# Side-chain replacements in a minibinder for a MerR family regulator

The target is a MerR family transcriptional regulator from Bacillota.

Target sequence: MVTISEIAEKLGITTPTLRYYEKLGIIKNIERSTNGIRNYSEKDVNWLQFLLRLKKMKMPLAQIIRYAELRYQGDKTIGERRRILFLQKEHLLSQISELRDSLDYLEQKIQIYNAMEDSQPAHGAELSISKE

Starting binder: SYLEGYEDMLETLGIRAEAAEKAGDEEKARKYREGAERIRRRAEELAREMGFESVEEASADPEFQERLADYMDREYDAVQQ

Backbone model:
């Protein structure tokens, strides 16, 4: 069990952010000590870590909220939760494809400049990709 | 960011307002939208009361963070009424 300050430090977020997520229902059933201090379980920490990874992946907040709602309904929602993660996977694959295309373009440009340096001081070839 | 949770709260209230509107519950949609506006306005007022020029400037201050969080907690309960 860890305090709100300890988990905020561990996760790199603010304590008010954790309070907001609890109020919004994104994390639920946080235990309180006799002094009213929030105590987070290992399961709570693992859930928050997973949730923050979804945010880092740029999963839309609406889908994160829906995933959280389904999670607290238990194992009967595993199919729908899997479907949400599958859609995020497809999005990530699309982003990887776009990055690969950009990298391929840069590699082409670099090879053009390599060829130009090998040909110096000869006149450089005019190529379809600009010398930018 | 110091404002990430605040911004997520406002965004969530907007999402829920839109969902209520699509479900035909215009009163609930209005409650969510008005609650979000009251929270935004209170954050701006609180920043000014504490001597900051903006919510962004105030956001790193722990007292501002705690007071805004306390207000948002009460406001969210009111929206759910």
């Amino acid at each position: 069990m860890v305090t709100i300050s300890e988990i905020a430090e561990k996760l790199g977020i603010t304590t008010p952010t954790l309070r907001y997520y609890e109020k919004l229902g994104i994390i639920k059933n946080i235990e309180r000590s006799t002094n009213g201090i929030r105590n987070y379980s290992e399961k709570d920490v693992n859930w928050l870590q997973f949730l923050l990874r979804l945010k880092k992946m740029k999963m839309p907040l609406a889908q994160i909220i829906r995933y959280a709602e389904l999670r607290y309904q238990g194992d009967k929602t595993i199919g729908e939760r899997r479907r949400i993660l599958f859609l995020q996977k497809e999005h990530l694959l699309s982003q990887i494809s776009e990055l690969r295309d950009s990298l391929d373009y840069l590699e082409q440009k670099i090879q053009i400049y390599n060829a130009m340096e090998d040909s110096q001081p000869a006149h450089g070839a005019e190529l379809s990709i600009s010398k930018e | 960011s110091y404002l990430e949770g605040y911004e997520d709260m406002l965004e969530t209230l907007g999402i829920r307002a839109e969902a209520a509107e699509k479900a035909g519950d215009e009163e609930k949609a209005r409650k969510y939208r008005e609650g979000a506006e009251r929270i935004r306005r209170r954050a701006e007022e609180l920043a000014r009361e504490m001597g900051f020029e903006s919510v962004e400037e105030a956001s790193a201050d722990p007292e501002f963070q705690e007071r805004l969080a306390d207000y948002m907690d009460r406001e969210y309960d009111a929206v759910q009424q």

All structures and binding outcomes here come from computational prediction, not measurement.

## p.Tyr2Trp

Once p.Tyr2Trp is introduced, the binder is predicted to bind more weakly. Tryptophan rests against target Thr14 from the binder's first helix, just as tyrosine does, so the larger ring finds no new partner. Elsewhere, binder Tyr76 gains contact with target Leu24, but binder Glu66 loses its salt bridge to target Arg19 and some first-helix packing disappears. Tyr2 stays.

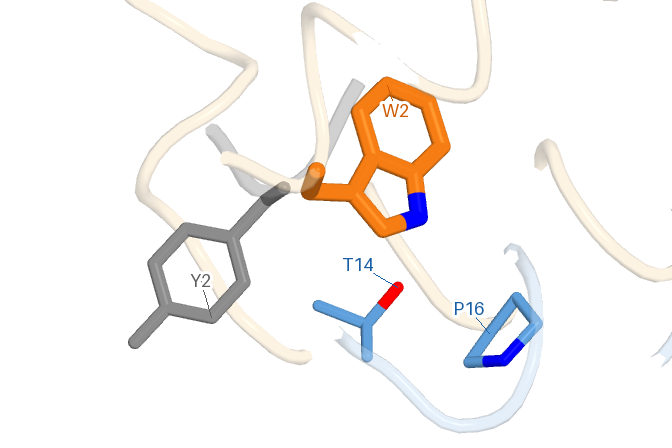
Position 2 in p.Tyr2Trp near target Thr14 and Pro16, with the old side chain gray, the new one orange and target residues blue, as in all close-ups. Dashes in these pictures mark polar contacts in a single prediction; the text counts only contacts that most of the models share.

## p.Leu68Trp + p.Asp73Glu

The binder with p.Leu68Trp + p.Asp73Glu is predicted to fall far short of the starting design, and no reliable complex emerges. In the fourth helix, binder Leu68 originally grazes target Tyr20, while binder Asp73 forms a salt bridge with target Lys23. A bulky tryptophan may not fit, but this variant cannot separate the two effects. Neither replacement is kept.

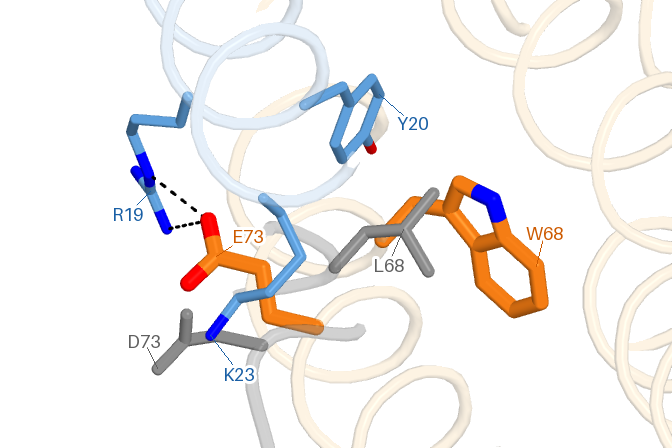
The p.Leu68Trp + p.Asp73Glu sites with target Arg19, Tyr20 and Lys23.

## p.Asp8Phe

For p.Asp8Phe, the predicted effect on binding is strongly unfavorable. Binder Asp8, in the first helix, hydrogen-bonds to target Tyr21, pairs with Lys55 and lies against Leu61. Phenylalanine can make neither polar interaction, which plausibly explains why the model cannot place this variant with confidence. Asp8 stays.

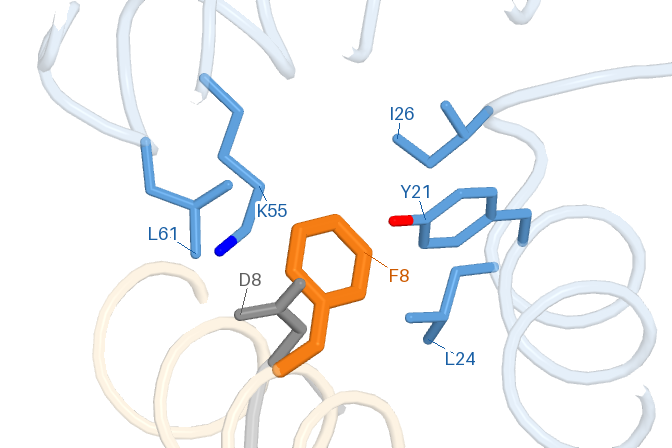
The p.Asp8Phe site among target Tyr21, Leu24, Ile26, Lys55 and Leu61.

## p.Asp73Glu + p.Arg74Ala

Per the model, p.Asp73Glu + p.Arg74Ala probably boosts affinity for the target. Longer than aspartate by one methylene, binder Glu73 lies along target Arg19 and Lys23, and its salt bridge switches from Lys23 to Arg19. Binder Tyr76 also gains contact with target Leu24, while position 74 has no stable partner before or after.

This becomes the best design so far. Since Glu73 is tolerated here, Trp68 is the likelier cause of the earlier setback.

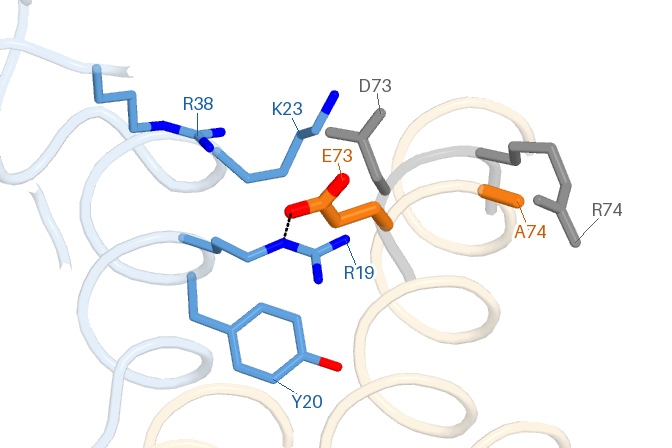
The p.Asp73Glu + p.Arg74Ala sites with target Arg19, Tyr20, Lys23 and Arg38.

## p.Gly5Thr

With p.Gly5Thr introduced, predicted binding is neither tighter nor weaker. Binder Gly5 hydrogen-bonds to target Thr17 through the backbone; threonine also bonds to Thr17 and adds packing against it and Tyr20. However, binder Asp8 loses its hydrogen bond to target Tyr21 as neighboring contacts shift. Gains and losses may cancel, and Gly5 is retained.

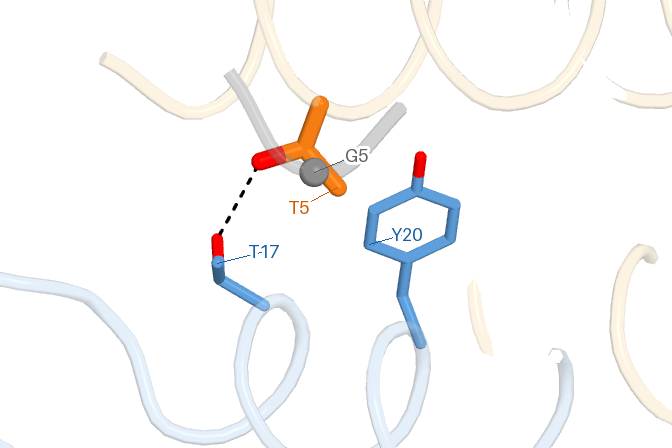
The p.Gly5Thr site beside target Thr17 and Tyr20.

## p.Asp8Lys + p.Leu68Val

The binder with p.Asp8Lys + p.Leu68Val badly underperforms the best design so far in the prediction, with no dependable binding mode. Lysine puts a positive charge where binder Asp8 pairs with target Lys55, so repulsion is a reasonable suspect. Valine at binder position 68, which only brushes target Tyr20 as leucine, could also contribute. Both are discarded.

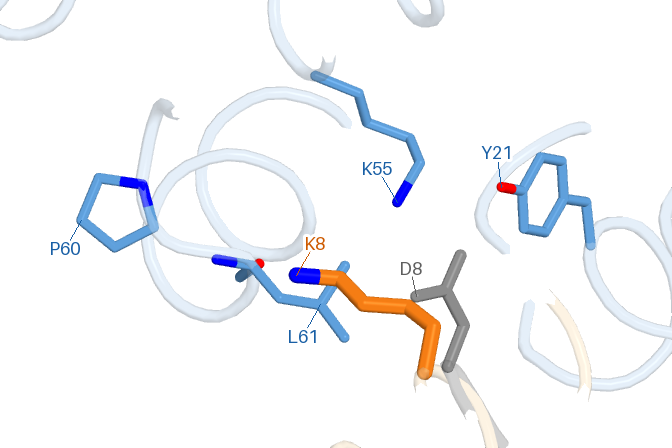
The p.Asp8Lys replacement, overlaid on the earlier design's pose, with target Tyr21, Lys55, Pro60 and Leu61.

## p.Glu73Asp

The computed verdict on p.Glu73Asp is unfavorable. Binder Asp73 keeps the salt bridge to target Arg19 and the contact with Lys23, but no longer packs along Arg19. Because Ala74 remains, this reversal isolates position 73 and suggests that reach matters as well as charge. Glu73 stays.

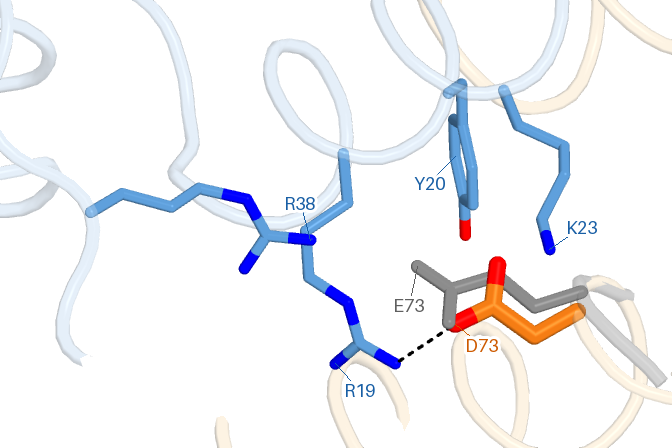
The p.Glu73Asp site with target Arg19, Tyr20, Lys23 and Arg38.

## p.Met9Phe

According to the model, p.Met9Phe probably raises affinity by a large margin. Both side chains extend from the first helix to target Tyr20 and Leu24, but a flat, rigid ring may fill that hydrophobic surface better than flexible methionine.

The surroundings adjust too. Binder Tyr2 now touches target Pro16 and Tyr20 and hydrogen-bonds to the latter, while binder Glu4, Gly5 and Asp8 give up some contacts. Phe9 joins the best design so far.

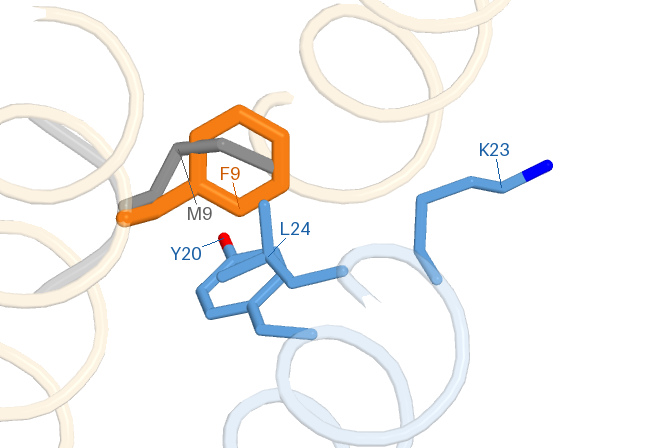
The p.Met9Phe site against target Tyr20, Lys23 and Leu24.

## p.Glu11Gln + p.Ala69Gly + p.Glu73Gly

Once p.Glu11Gln + p.Ala69Gly + p.Glu73Gly is introduced, expected binding is much weaker and the binder's placement is uncertain. Binder Glu11 normally touches target Leu61, Ala69 touches target Tyr20, and Glu73 pairs with target Arg19. The glycines remove side-chain contacts and may destabilize the fourth helix, though no single replacement can be blamed. None is kept.

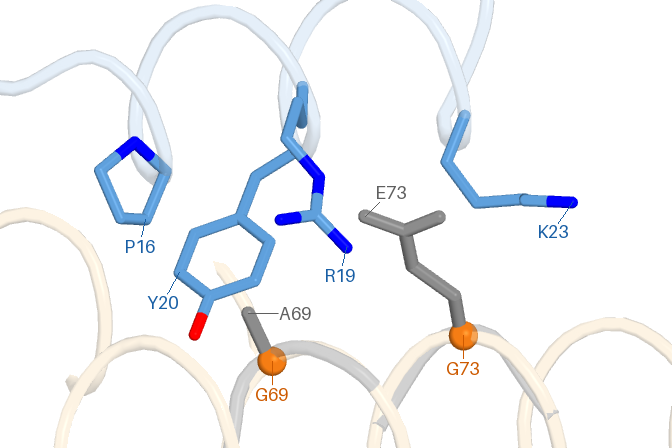
The p.Ala69Gly + p.Glu73Gly replacements, overlaid on the earlier design's pose, with target Pro16, Arg19, Tyr20 and Lys23.

## p.Arg16Glu

The binder with p.Arg16Glu is predicted to trail the best design so far by a wide margin. From the first helix, binder Arg16 hydrogen-bonds to the backbone of target Leu24. Glutamate is shorter, cannot donate a hydrogen bond to a backbone carbonyl, and makes no lasting target contact. Losing this anchor probably explains the drop, and Arg16 stays.

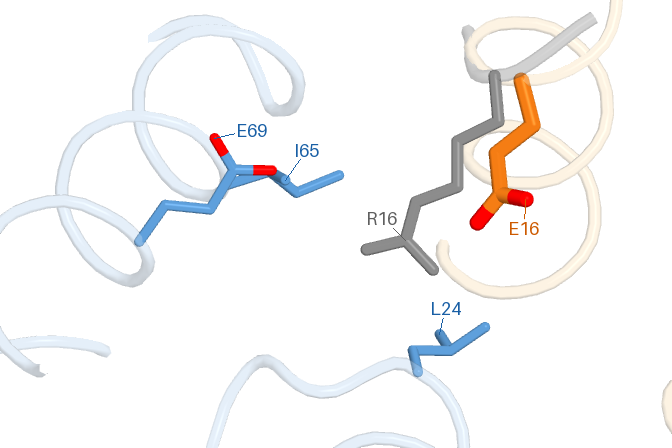
The p.Arg16Glu site with target Leu24, Ile65 and Glu69.

## p.Tyr6Leu + p.Thr12Val

For p.Tyr6Leu + p.Thr12Val, the model's call on binding is unfavorable. Binder position 6 only skims target Tyr20 with either side chain. Binder Val12 keeps threonine's contacts with target Leu24 and Ile65 and adds Leu61, an apparently good hydrophobic match. These contacts do not explain the decline, and the pair is not adopted.

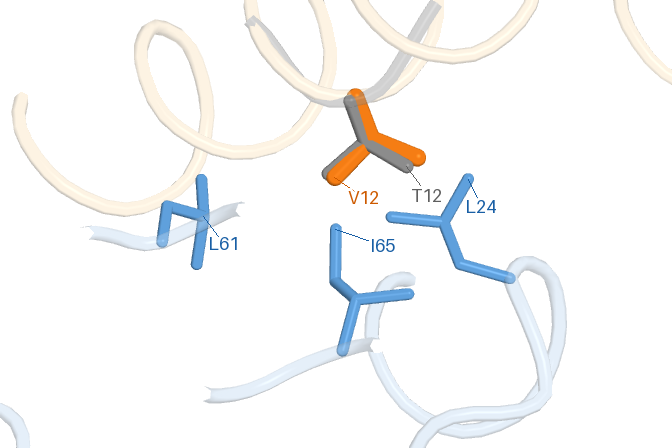
The p.Thr12Val site with target Leu24, Leu61 and Ile65.

## p.Glu11Phe + p.Thr12Trp

Per the model, p.Glu11Phe + p.Thr12Trp probably lowers affinity sharply, leaving no credible complex. Binder Glu11 ordinarily lies against target Leu61, and binder Thr12 against target Leu24 and Ile65. Aromatic rings suit such partners chemically, but these adjacent ones may be too bulky. Both are dropped.

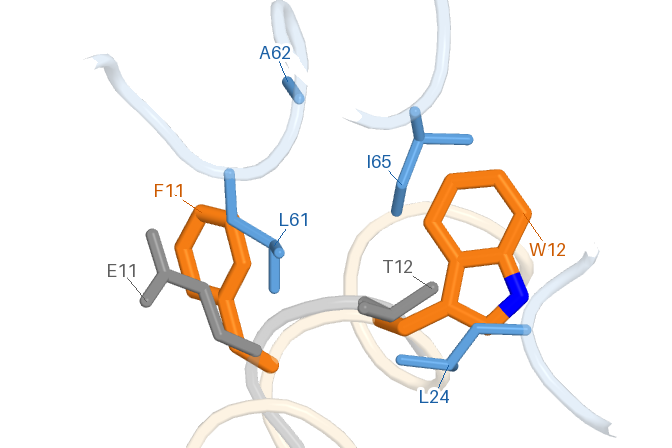
The p.Glu11Phe + p.Thr12Trp sites with target Leu24, Leu61, Ala62 and Ile65.

## p.Tyr6Leu + p.Thr12Val + p.Met72Ala

Once p.Tyr6Leu + p.Thr12Val + p.Met72Ala is introduced, the binder is predicted to bind more tightly. Binder Val12 again meets target Leu24, Leu61 and Ile65. Ala72 preserves methionine's contact with target Tyr20, and binder Leu6 and Glu73 now pack against that ring too. Binder Phe9 also reaches target Lys23.

Only p.Met72Ala separates this variant from the earlier p.Tyr6Leu + p.Thr12Val, so it makes the difference in this background, perhaps by letting its neighbors settle around target Tyr20. All three replacements enter the best design so far.

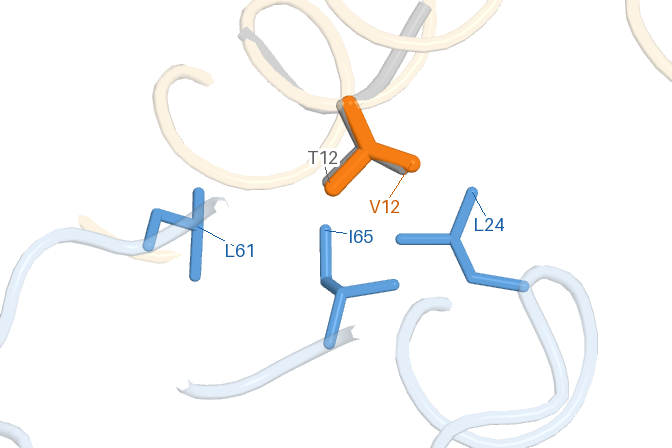
The p.Thr12Val replacement in this variant, with target Leu24, Leu61 and Ile65.

## p.Tyr2Lys

The binder with p.Tyr2Lys roughly matches the best design so far in predicted binding. Lysine only grazes target Thr14, giving up tyrosine's packing on Thr14, Pro16 and Tyr20 and its hydrogen bond to Tyr20. New contacts elsewhere, including a hydrogen bond from binder Glu66 to target Thr15, may compensate. Tyr2 is retained, although it appears dispensable.

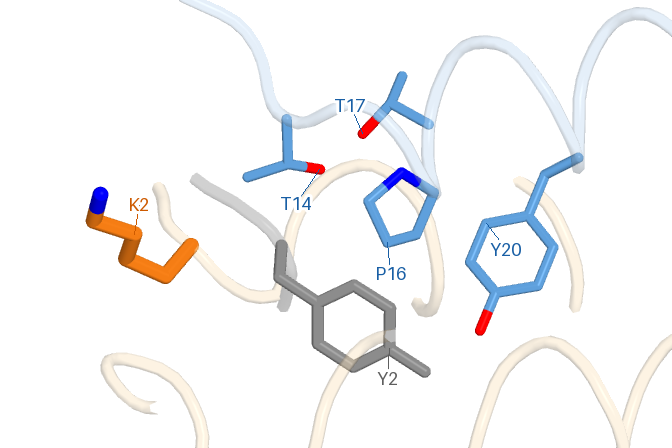
The p.Tyr2Lys site with target Thr14, Pro16, Thr17 and Tyr20.

## p.Val12Thr + p.Asp77Tyr

The predicted effect of p.Val12Thr + p.Asp77Tyr on binding is strongly unfavorable, and no convincing arrangement is found. Threonine returns a hydroxyl to the hydrophobic site of binder Val12, while tyrosine removes the charge that pairs binder Asp77 with target Lys23. Earlier designs accommodate Thr12, so suspicion leans toward Tyr77, without proof. Neither is kept.

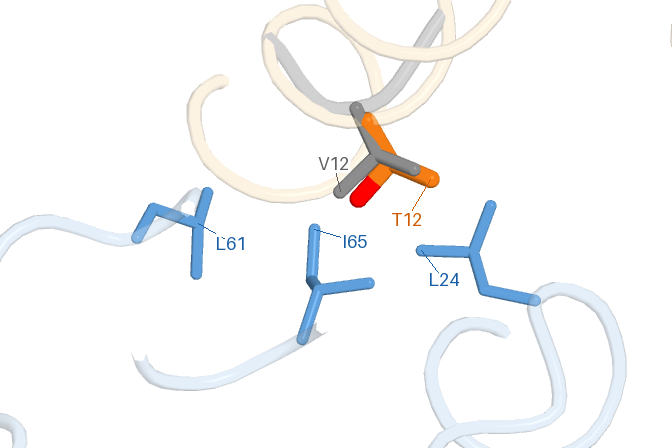
The p.Val12Thr replacement, overlaid on the earlier design's pose, with target Leu24, Leu61 and Ile65.

## p.Phe9Ile

By the model's estimate, p.Phe9Ile probably reduces affinity greatly. Isoleucine still touches target Tyr20 and Leu24 but loses Lys23, and binder Arg16 loses its backbone hydrogen bond to target Leu24. Added packing by binder Ala69 and Asp77 does not compensate. Hydrophobicity alone seems insufficient: a short, beta-branched side chain may fit less well than a ring. Phe9 stays.

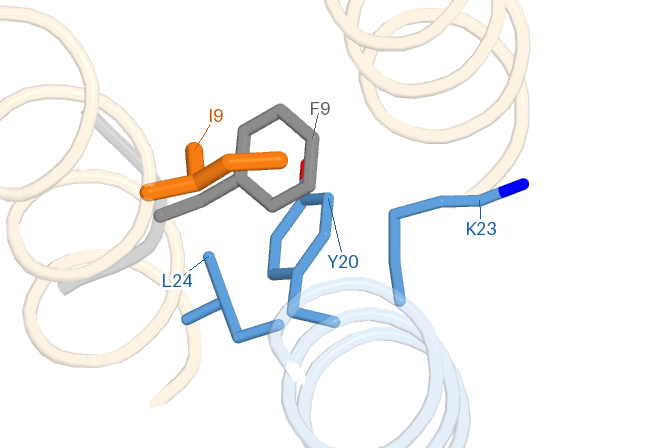
The p.Phe9Ile site against target Tyr20, Lys23 and Leu24.

## p.Phe9Tyr + p.Glu66Tyr + p.Asp77Tyr

With p.Phe9Tyr + p.Glu66Tyr + p.Asp77Tyr in place, modelled binding becomes far weaker and the complex is poorly defined. Binder Glu66 and Asp77 give up the charges that pair with target Arg19 and Lys23, respectively, while the ring at binder position 9 gains a hydroxyl that may be hard to bury. Any of these could be responsible, and all are discarded.

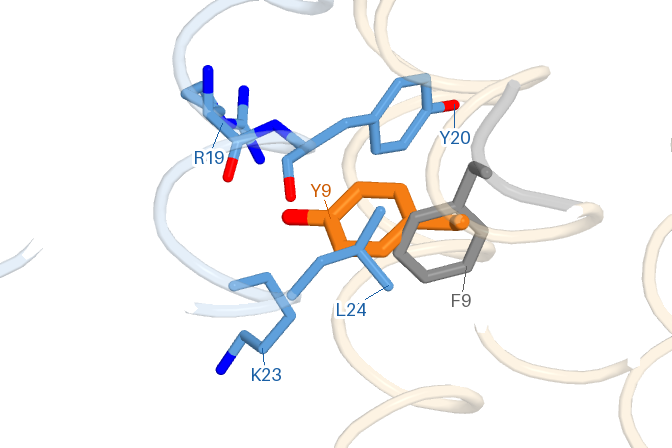
The p.Phe9Tyr replacement, overlaid on the earlier design's pose, with target Arg19, Tyr20, Lys23 and Leu24.

## p.Tyr2Glu + p.Glu37Gln + p.Ala78Glu

The binder with p.Tyr2Glu + p.Glu37Gln + p.Ala78Glu is expected to bind about as well as the best design so far. Like lysine before it, binder Glu2 merely brushes target Thr14. Binder positions 37 and 78, in the second and fourth helices, have no persistent target contact either way. Tolerance of both charges at position 2 suggests a peripheral role. The variant is not carried forward.

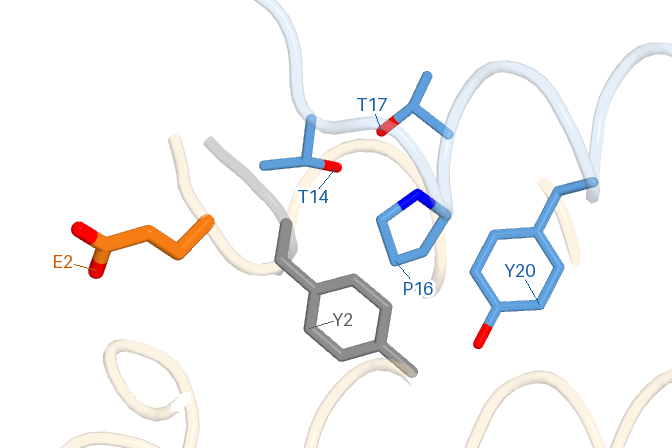
The p.Tyr2Glu site with target Thr14, Pro16, Thr17 and Tyr20.

## p.Glu4Phe + p.Phe9Gln + p.Asp77Ser

For p.Glu4Phe + p.Phe9Gln + p.Asp77Ser, the computed effect on binding is strongly unfavorable, with no trustworthy placement. Binder Glu4 has no regular partner at this stage. Glutamine replaces the ring that lies against target Tyr20, Lys23 and Leu24, and serine removes the charge facing target Lys23. These two losses are plausible causes, though neither is isolated. Nothing is kept.

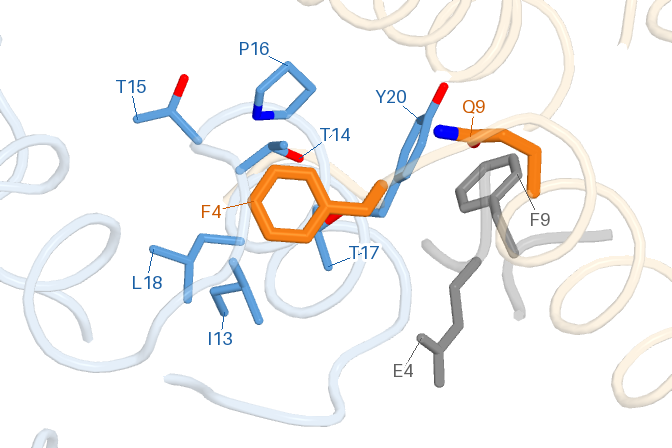
The p.Glu4Phe + p.Phe9Gln replacements, overlaid on the earlier design's pose, with target residues including Thr14, Pro16, Thr17 and Tyr20.

## The final design and the target's preferences

The best design overall carries p.Tyr6Leu + p.Met9Phe + p.Thr12Val + p.Met72Ala + p.Asp73Glu + p.Arg74Ala. Its interface is confidently modelled, and it is predicted to bind far better than the starting design.

Final binder: SYLEGLEDFLEVLGIRAEAAEKAGDEEKARKYREGAERIRRRAEELAREMGFESVEEASADPEFQERLADYAEAEYDAVQQ

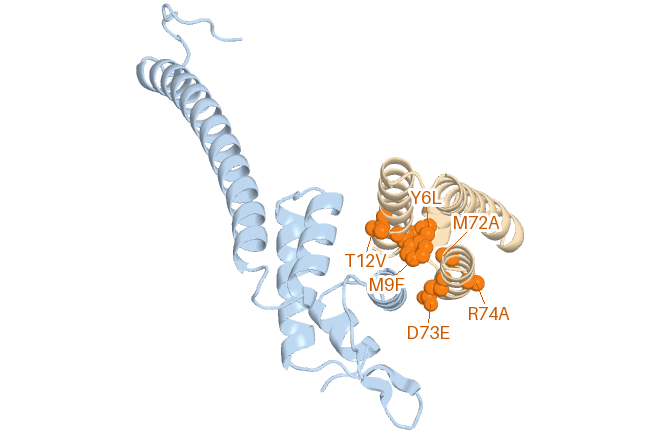
The whole final complex, with the target pale blue, the binder pale orange and side chains that differ from the start as orange spheres.

The predictions favor a closely fitted hydrophobic center on the binder's first and fourth helices. Target Tyr20 and Leu24 are best served by phenylalanine at binder position 9. Leu6 and compact Val12 help when combined with a small Ala72, with Val12 facing target Leu24, Leu61 and Ile65.

Around this center, the predictions favor binder Asp8 for target Tyr21 and Lys55, Arg16 for the backbone of target Leu24, and glutamate over aspartate at position 73 for target Arg19. Binder Glu66, Asp70 and Asp77 complete an acidic face toward target Arg19 and Lys23, though their individual contributions are not isolated. Binder position 2 accepts either charge.

The clearest replacements to avoid are phenylalanine at binder position 8, isoleucine at 9 and glutamate at 16, with a smaller predicted penalty for tryptophan at 2. Combined variants also argue, less directly, against lysine at 8, bulky rings at 11, 12 or 68, glycines in the fourth helix, and stripping that helix of its negative charges.